# Nanobody designs against Clostridium Veg protein

Target, Veg protein from Clostridium: MELNKTIATIKKDIQNHLGEKVTLKANGGRKKILVNDGVIESVHPSIFVVRLENDTQRTVTYSYSDVLTKTVLLYYPV

Starting nanobody, numbered sequentially: QVQLQESGGGLVQPGGSLRLSCAASGLTYDTYLMSWYRQAPGKERELVATTSNGDGSTQYADSVKGRFTISRDNAKNTVSLQMNSLKPEDTAVYYCNLNPIEGHEGRLYWGQGTQVTVSS

Predicted complex (target, then binder):
Amino acid sequence: MELNKTIATIKKDIQNHLGEKVTLKANGGRKKILVNDGVIESVHPSIFVVRLENDTQRTVTYSYSDVLTKTVLLYYPV
Amino acid sequence: QVQLQESGGGLVQPGGSLRLSCAASGLTYDTYLMSWYRQAPGKERELVATTSNGDGSTQYADSVKGRFTISRDNAKNTVSLQMNSLKPEDTAVYYCNLNPIEGHEGRLYWGQGTQVTVSS
Repeated sequence: MELNKTIATIKKDIQNHLGEKVTLKANGGRKKILVNDGVIESVHPSIFVVRLENDTQRTVTYSYSDVLTKTVLLYYPV
Repeated sequence: QVQLQESGGGLVQPGGSLRLSCAASGLTYDTYLMSWYRQAPGKERELVATTSNGDGSTQYADSVKGRFTISRDNAKNTVSLQMNSLKPEDTAVYYCNLNPIEGHEGRLYWGQGTQVTVSS
């Protein structure tokens, strides 16, 4: 099964963008899409943290499984 | 409101040791990261070490692995950073940080910082 390799690839990609801008689009349930612009603040074994640009004391946190299942989508500006 | 208080900073010779502590008060969260960050003059703040009370994990920056140890006091909402084999490049203001990770929305709570100076 390649699931662990896919999680490892997702984590590695996010690690490569540490400190860089990212846009997160997440399914908020009930037809809501949550959009957050921020900076990848930190990367941890199971989760990563994004610090929000509109309020730098606020964060959003997602797991690498959330990325794998497309619960959250990441967009990096060029 | 969460408040964090650091202690234990100081002046130490290269090769020496220091132990930092951070006490959290006003904590209303069940699951959170507690971390040490540092900021040297002219550099960006960087993550040094993290512990999670959720999955019990710890993580270290490569530059401190094998020299620094983060630990939690089971009786208190206190984390410590044992810093051994200190080098001049470890000189920085060290900040305690708490980041709730219940659900997706969180906040970074910061302490005031404690100075660590490694110098002959």

Nothing here was made or assayed; every structure and every effect on binding is a computed prediction.

## The CDRs and the target's R58–Y62 strand

Design 1 combined D55T, Q59L and H104L and was far inferior to the starting baseline by the score. In CDR2, D55 had grazed target S46 and Q59 had hydrogen-bonded to the backbone of target V43. In CDR3, H104 had hydrogen-bonded to the backbone of target T61 and rested against Y62. The variant had no reliable pose. Leucine side chains cannot hydrogen-bond, which may have mattered, but no substitution was isolated.

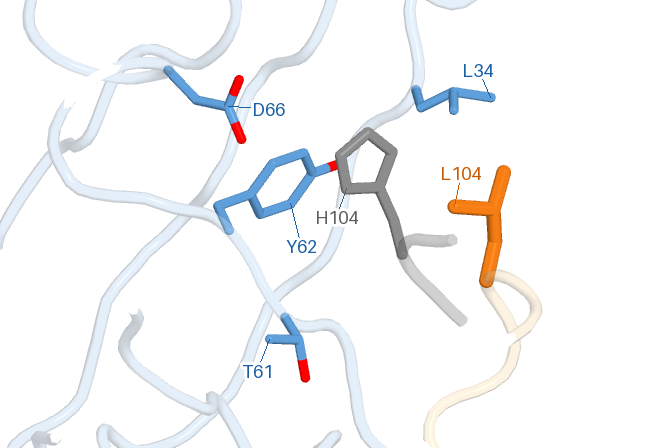
H104L laid onto the earlier pose near target T61 and Y62, with the old side chain gray, the new one orange and target residues blue. Only one of the repeated predictions is pictured each time, with dashes for its possible hydrogen bonds; only those that persist from model to model count as bonds in the text.

Design 2, with T31S and R107Y, was inferior. Position 31 in CDR1 made no lasting contact either way. In CDR3, tyrosine lay against target Q57 and R58 but gave up the arginine residue's hydrogen bonds to Q57 and T59. Framework Y37 also lost its bond to target E41. The added packing may not have repaid those losses.

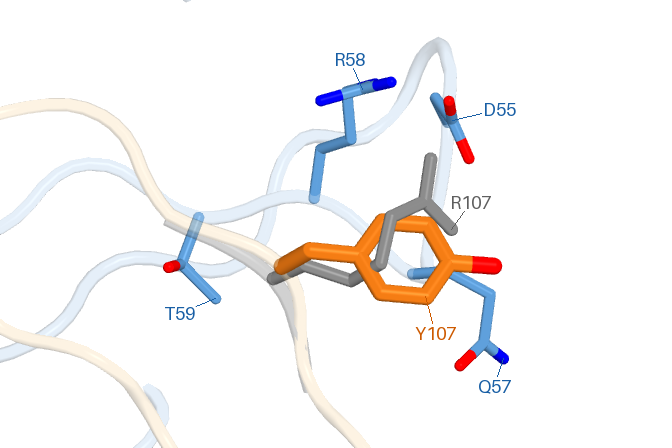
R107Y beside target Q57, R58 and T59.

P100A alone left design 3 about level with the baseline. Neither proline nor alanine at this CDR3 position held a target contact. Binder I101 slipped off target I47 and binder R107 came near the like-charged target R58, apparently at little cost.

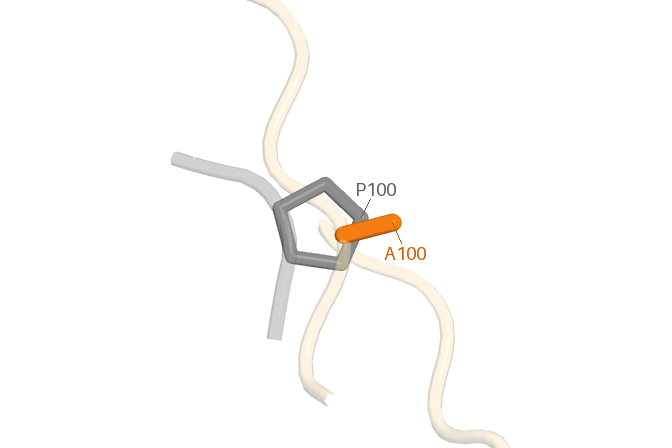
P100A, with no target residue close enough to draw.

Design 4 carried D30S in CDR1 and scored much the same as the baseline. Neither side chain engaged the target, which probably explains why removing the charge mattered little. The starting sequence remained the baseline.

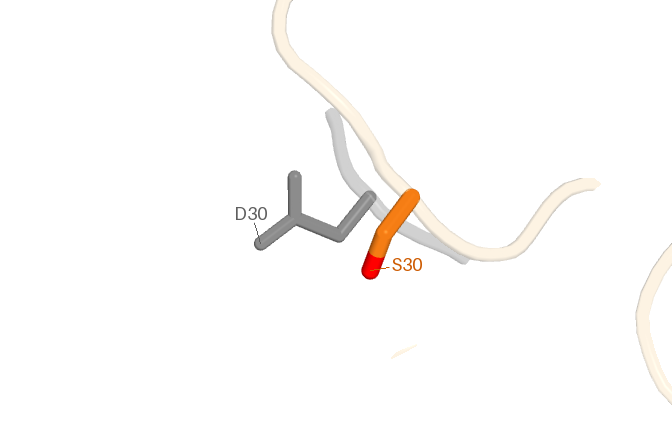
D30S, with no target residue within drawing range.

With N99Q in CDR3, design 5 was far inferior. Asparagine had hydrogen-bonded to target T59, whereas the variant could not be placed with confidence. Glutamine offers the same amide on a chain one carbon longer, so this site seemed sensitive to reach.

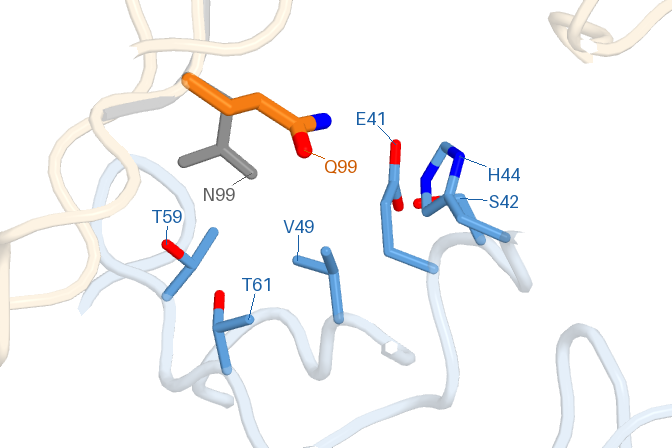
N99Q laid onto the earlier pose near target T59 and T61.

H104T made design 6 far inferior by the score. No dependable pose remained to replace histidine's bonds to target T61 and its packing against Y62. Threonine keeps the backbone groups but is short and branched, suggesting that the ring itself helped seat CDR3.

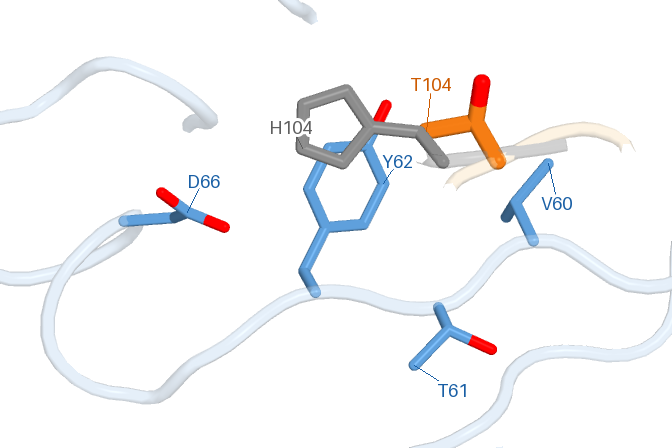
H104T near target T61 and Y62.

## CDR2 and CDR3 around target I47 and Q57

Design 7 brought together G54I, P100A and R107Y and was superior. In CDR2, where glycine had made no stable contact, isoleucine met target I47, a natural hydrophobic partner. Neighboring binder D55 now packed against target S46 and hydrogen-bonded to its side chain and backbone. A100 stayed clear of the target, binder I101 left target I47, and Y107 again exchanged hydrogen bonds for packing on target Q57 and R58.

P100A had been neutral alone and R107Y had appeared in an inferior design, so G54I was a plausible source of the gain, although it was never tried alone. All three entered the baseline.

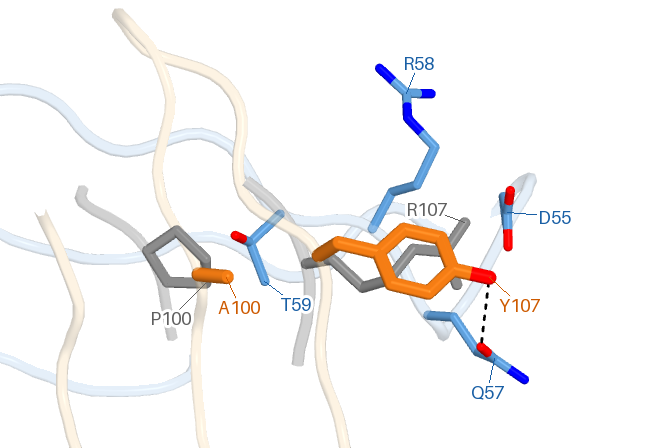
R107Y and P100A, with target Q57, R58 and T59.

Adding T31S and I101N gave design 8, which was superior and became the baseline. S31 still had no persistent contact. In CDR3, I101 had only leaned on target T61, while asparagine hydrogen-bonded to it, a reasonable match for a hydroxyl-bearing residue. Binder L33 shifted from target I47 to V49, and binder D55 gained packing on I47. Hydrogen bonds from binder Y37 to target E41 and from binder D55 to the target S46 side chain were lost. The new polar pairing may have helped, but the substitutions were not separated.

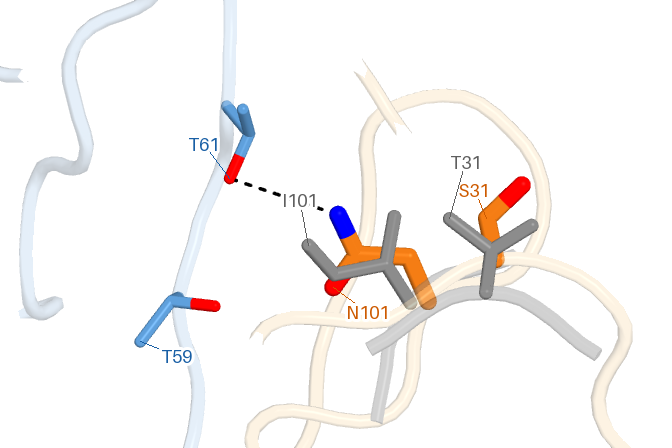
I101N and T31S, with target T59 and T61.

Design 9, carrying Y107D, was far inferior. Tyrosine had covered target Q57 and R58, and aspartate yielded no trustworthy pose. A negative charge might seem suited to R58, but both residues that supported a pose here, arginine and tyrosine, were large. Reach and surface area probably counted for more.

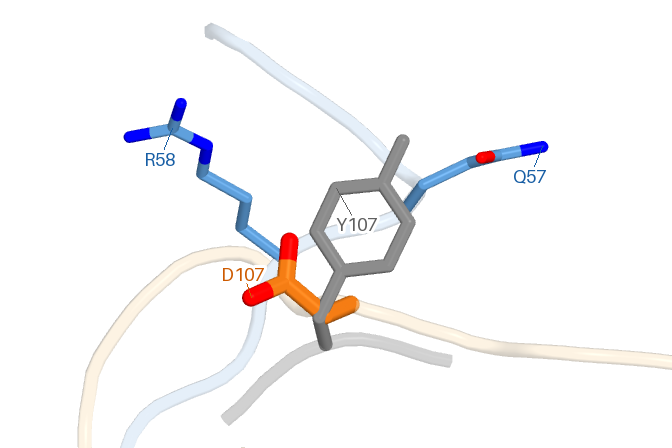
Y107D laid onto the earlier pose beside target Q57 and R58.

The pair I54G and L108H left design 10 far inferior to the baseline. Binder I54 had packed against target I47, while L108 in CDR3 had paired its backbone with target Q57 and nestled against Q57 and T59. The complex was no longer confidently modelled. Weakening two hydrophobic contacts at once could explain this, though earlier designs had held a pose with glycine at 54.

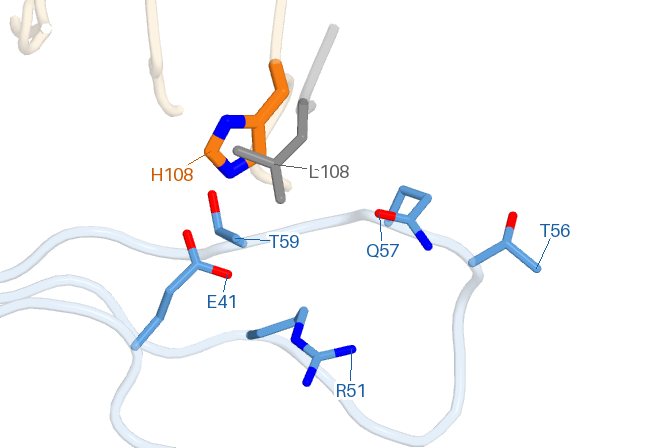
L108H near target R51, Q57 and T59.

## The target's H44–I47 turn and adjoining strands

Design 11 introduced S52N in CDR2 and was superior by the score. Serine had brushed target I47, and asparagine brushed both H44 and I47. Meanwhile, binder T50 stopped packing against target H44, and binder Q59 against target P45. These contacts did not explain the gain. S52N was carried into the baseline.

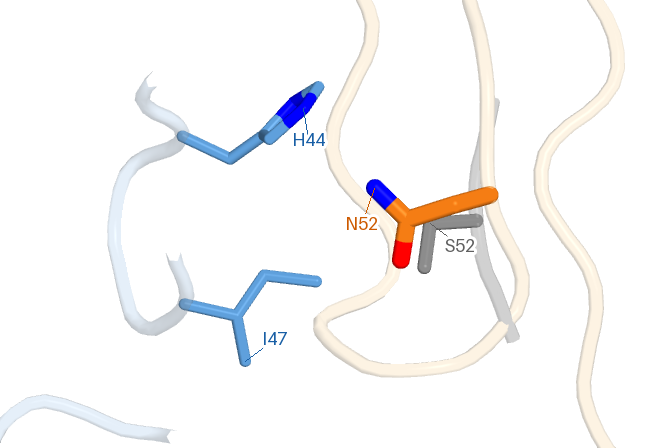
S52N beside target H44 and I47.

N99Y produced a far inferior design 12. The hydrogen bond from binder N99 to target T59 gave way to an uncertain pose. Like glutamine, tyrosine is larger than asparagine, which strengthened the inference that only a compact polar group fitted here.

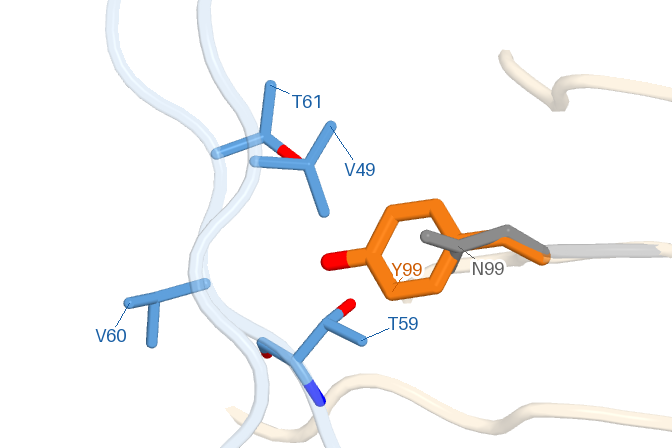
N99Y laid onto the earlier pose near target V49, T59 and T61.

Design 13 paired D55L with E105S and was far inferior, with no convincing pose. Binder D55 had hydrogen-bonded to the backbone of target S46 and packed against S46 and I47, whereas E105 in CDR3 had only skimmed target T59. Losing aspartate's polar group was a plausible cause, but E105S could also have contributed.

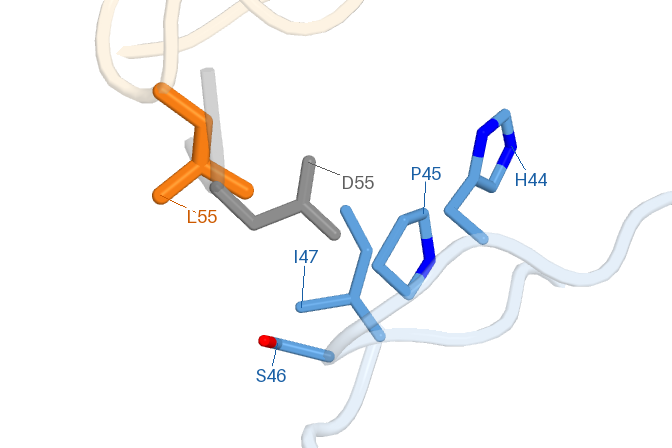
D55L laid onto the earlier pose at target S46 and I47.

Three CDR3 substitutions, N101Q, G106Q and Y107T, made design 14 far inferior. In the baseline, N101 only lightly touched target T59 and T61, G106 paired its backbone with T59, and Y107 packed against target Q57 and R58 while also hydrogen-bonding to Q57. No reliable pose emerged. A side chain at 106 may have disturbed the backbone pairing, and threonine offered less surface than tyrosine, but their effects could not be told apart.

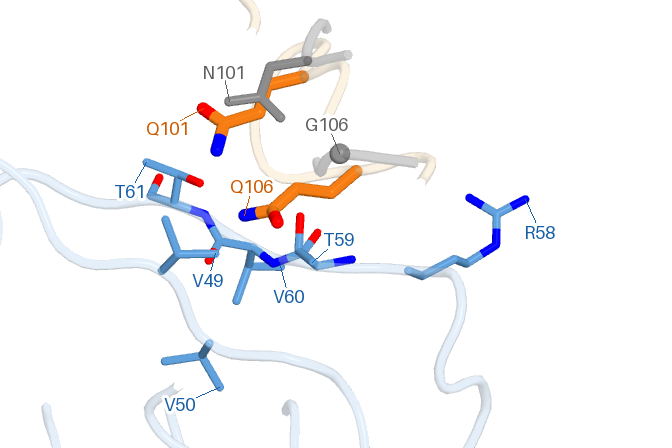
G106Q and N101Q laid onto the earlier pose along target R58 to T61.

Design 15, with L33I in CDR1, was roughly equal to the baseline and was not kept. Leucine had sat against target H44 and V49, while isoleucine made glancing contact with those two, I47 and T61. Similar size and hydrophobicity probably made the swap tolerable.

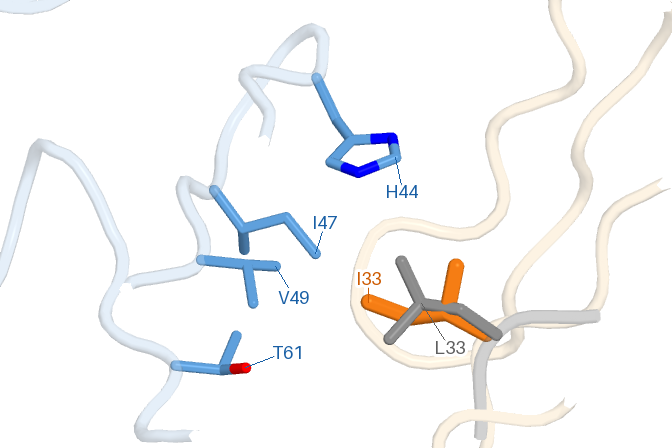
L33I among target H44, I47, V49 and T61.

S57L and E105L together rendered design 16 far inferior by the score. S57 in CDR2 had rested on target P45 and binder E105 had grazed target T59, but the variant's placement was uncertain. Leucine may have crowded the proline. However, both designs that replaced E105 fared badly, so an indirect role for that glutamate remained possible.

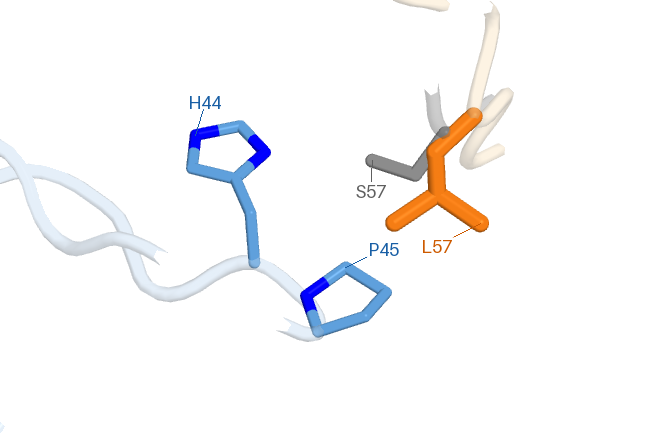
S57L laid onto the earlier pose beside target H44 and P45.

Design 17 combined L33M, H104Q and L108K and was far inferior, again without a credible pose. Binder L33 had contacted target H44 and V49, binder H104 had engaged target T61 and Y62, and binder L108 had lain against target Q57 and T59. Removing the ring at 104 and putting a charge at 108 were both plausible liabilities, though neither was isolated here.

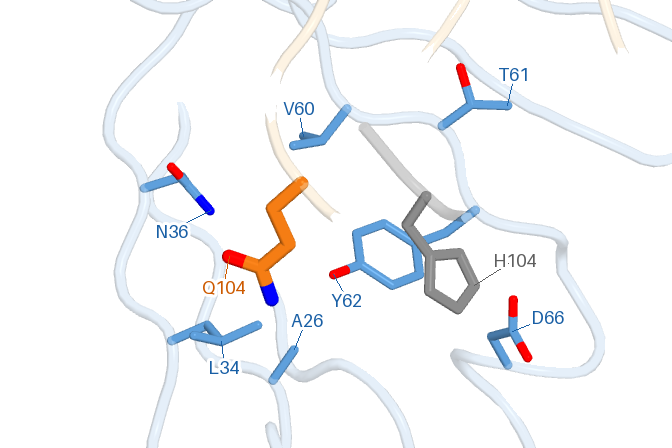
H104Q near target T61 and Y62.

## The resulting complex

Design 11 was the best overall, far superior to the start by the score and with a confidently predicted interface. It carried T31S, S52N, G54I, P100A, I101N and R107Y.

Its sequence: QVQLQESGGGLVQPGGSLRLSCAASGLTYDSYLMSWYRQAPGKERELVATTNNIDGSTQYADSVKGRFTISRDNAKNTVSLQMNSLKPEDTAVYYCNLNANEGHEGYLYWGQGTQVTVSS

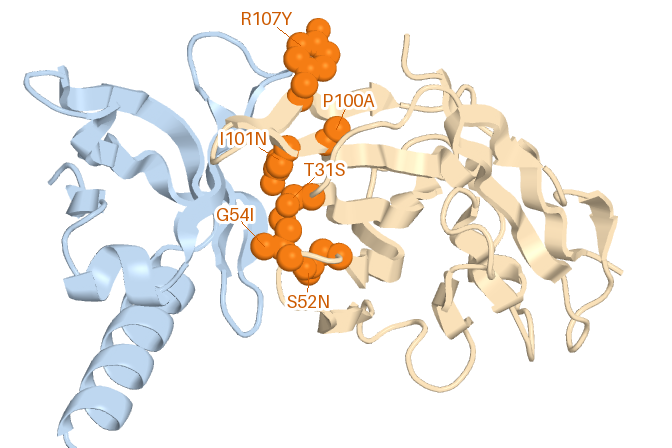
The whole complex, with the target pale blue, the binder pale orange and side chains that differ from the start as orange spheres.

## What the target wants from a binder

The predictions favored a CDR3 running along target Q57 to Y62, with backbone hydrogen bonds from binder H104 to T61, G106 to T59 and L108 to Q57. Single substitutions supported keeping a compact asparagine at 99, histidine at 104 and a large residue such as tyrosine at 107. Glycine at 106 and leucine at 108 also looked worth keeping, although they were changed only in combinations.

Around the target's V43 to V49 segment, the predictions favored hydrophobic residues at binder 33 and 54, with D55 and Q59 bonding to the target backbone and a small S57 against target P45. The evidence for these came mostly from contacts and combined substitutions. Asparagine at binder 52 helped on its own for unclear reasons, and asparagine at 101 belonged to a superior pair. Binder positions 30, 31 and 100 made no steady contact and appeared more forgiving.

The changes to avoid, on these predictions, were enlarging N99, replacing the H104 ring and shortening Y107 to aspartate. Putting leucine in place of polar interface residues, or altering E105, also warranted caution, since every design that did so lost its confident pose.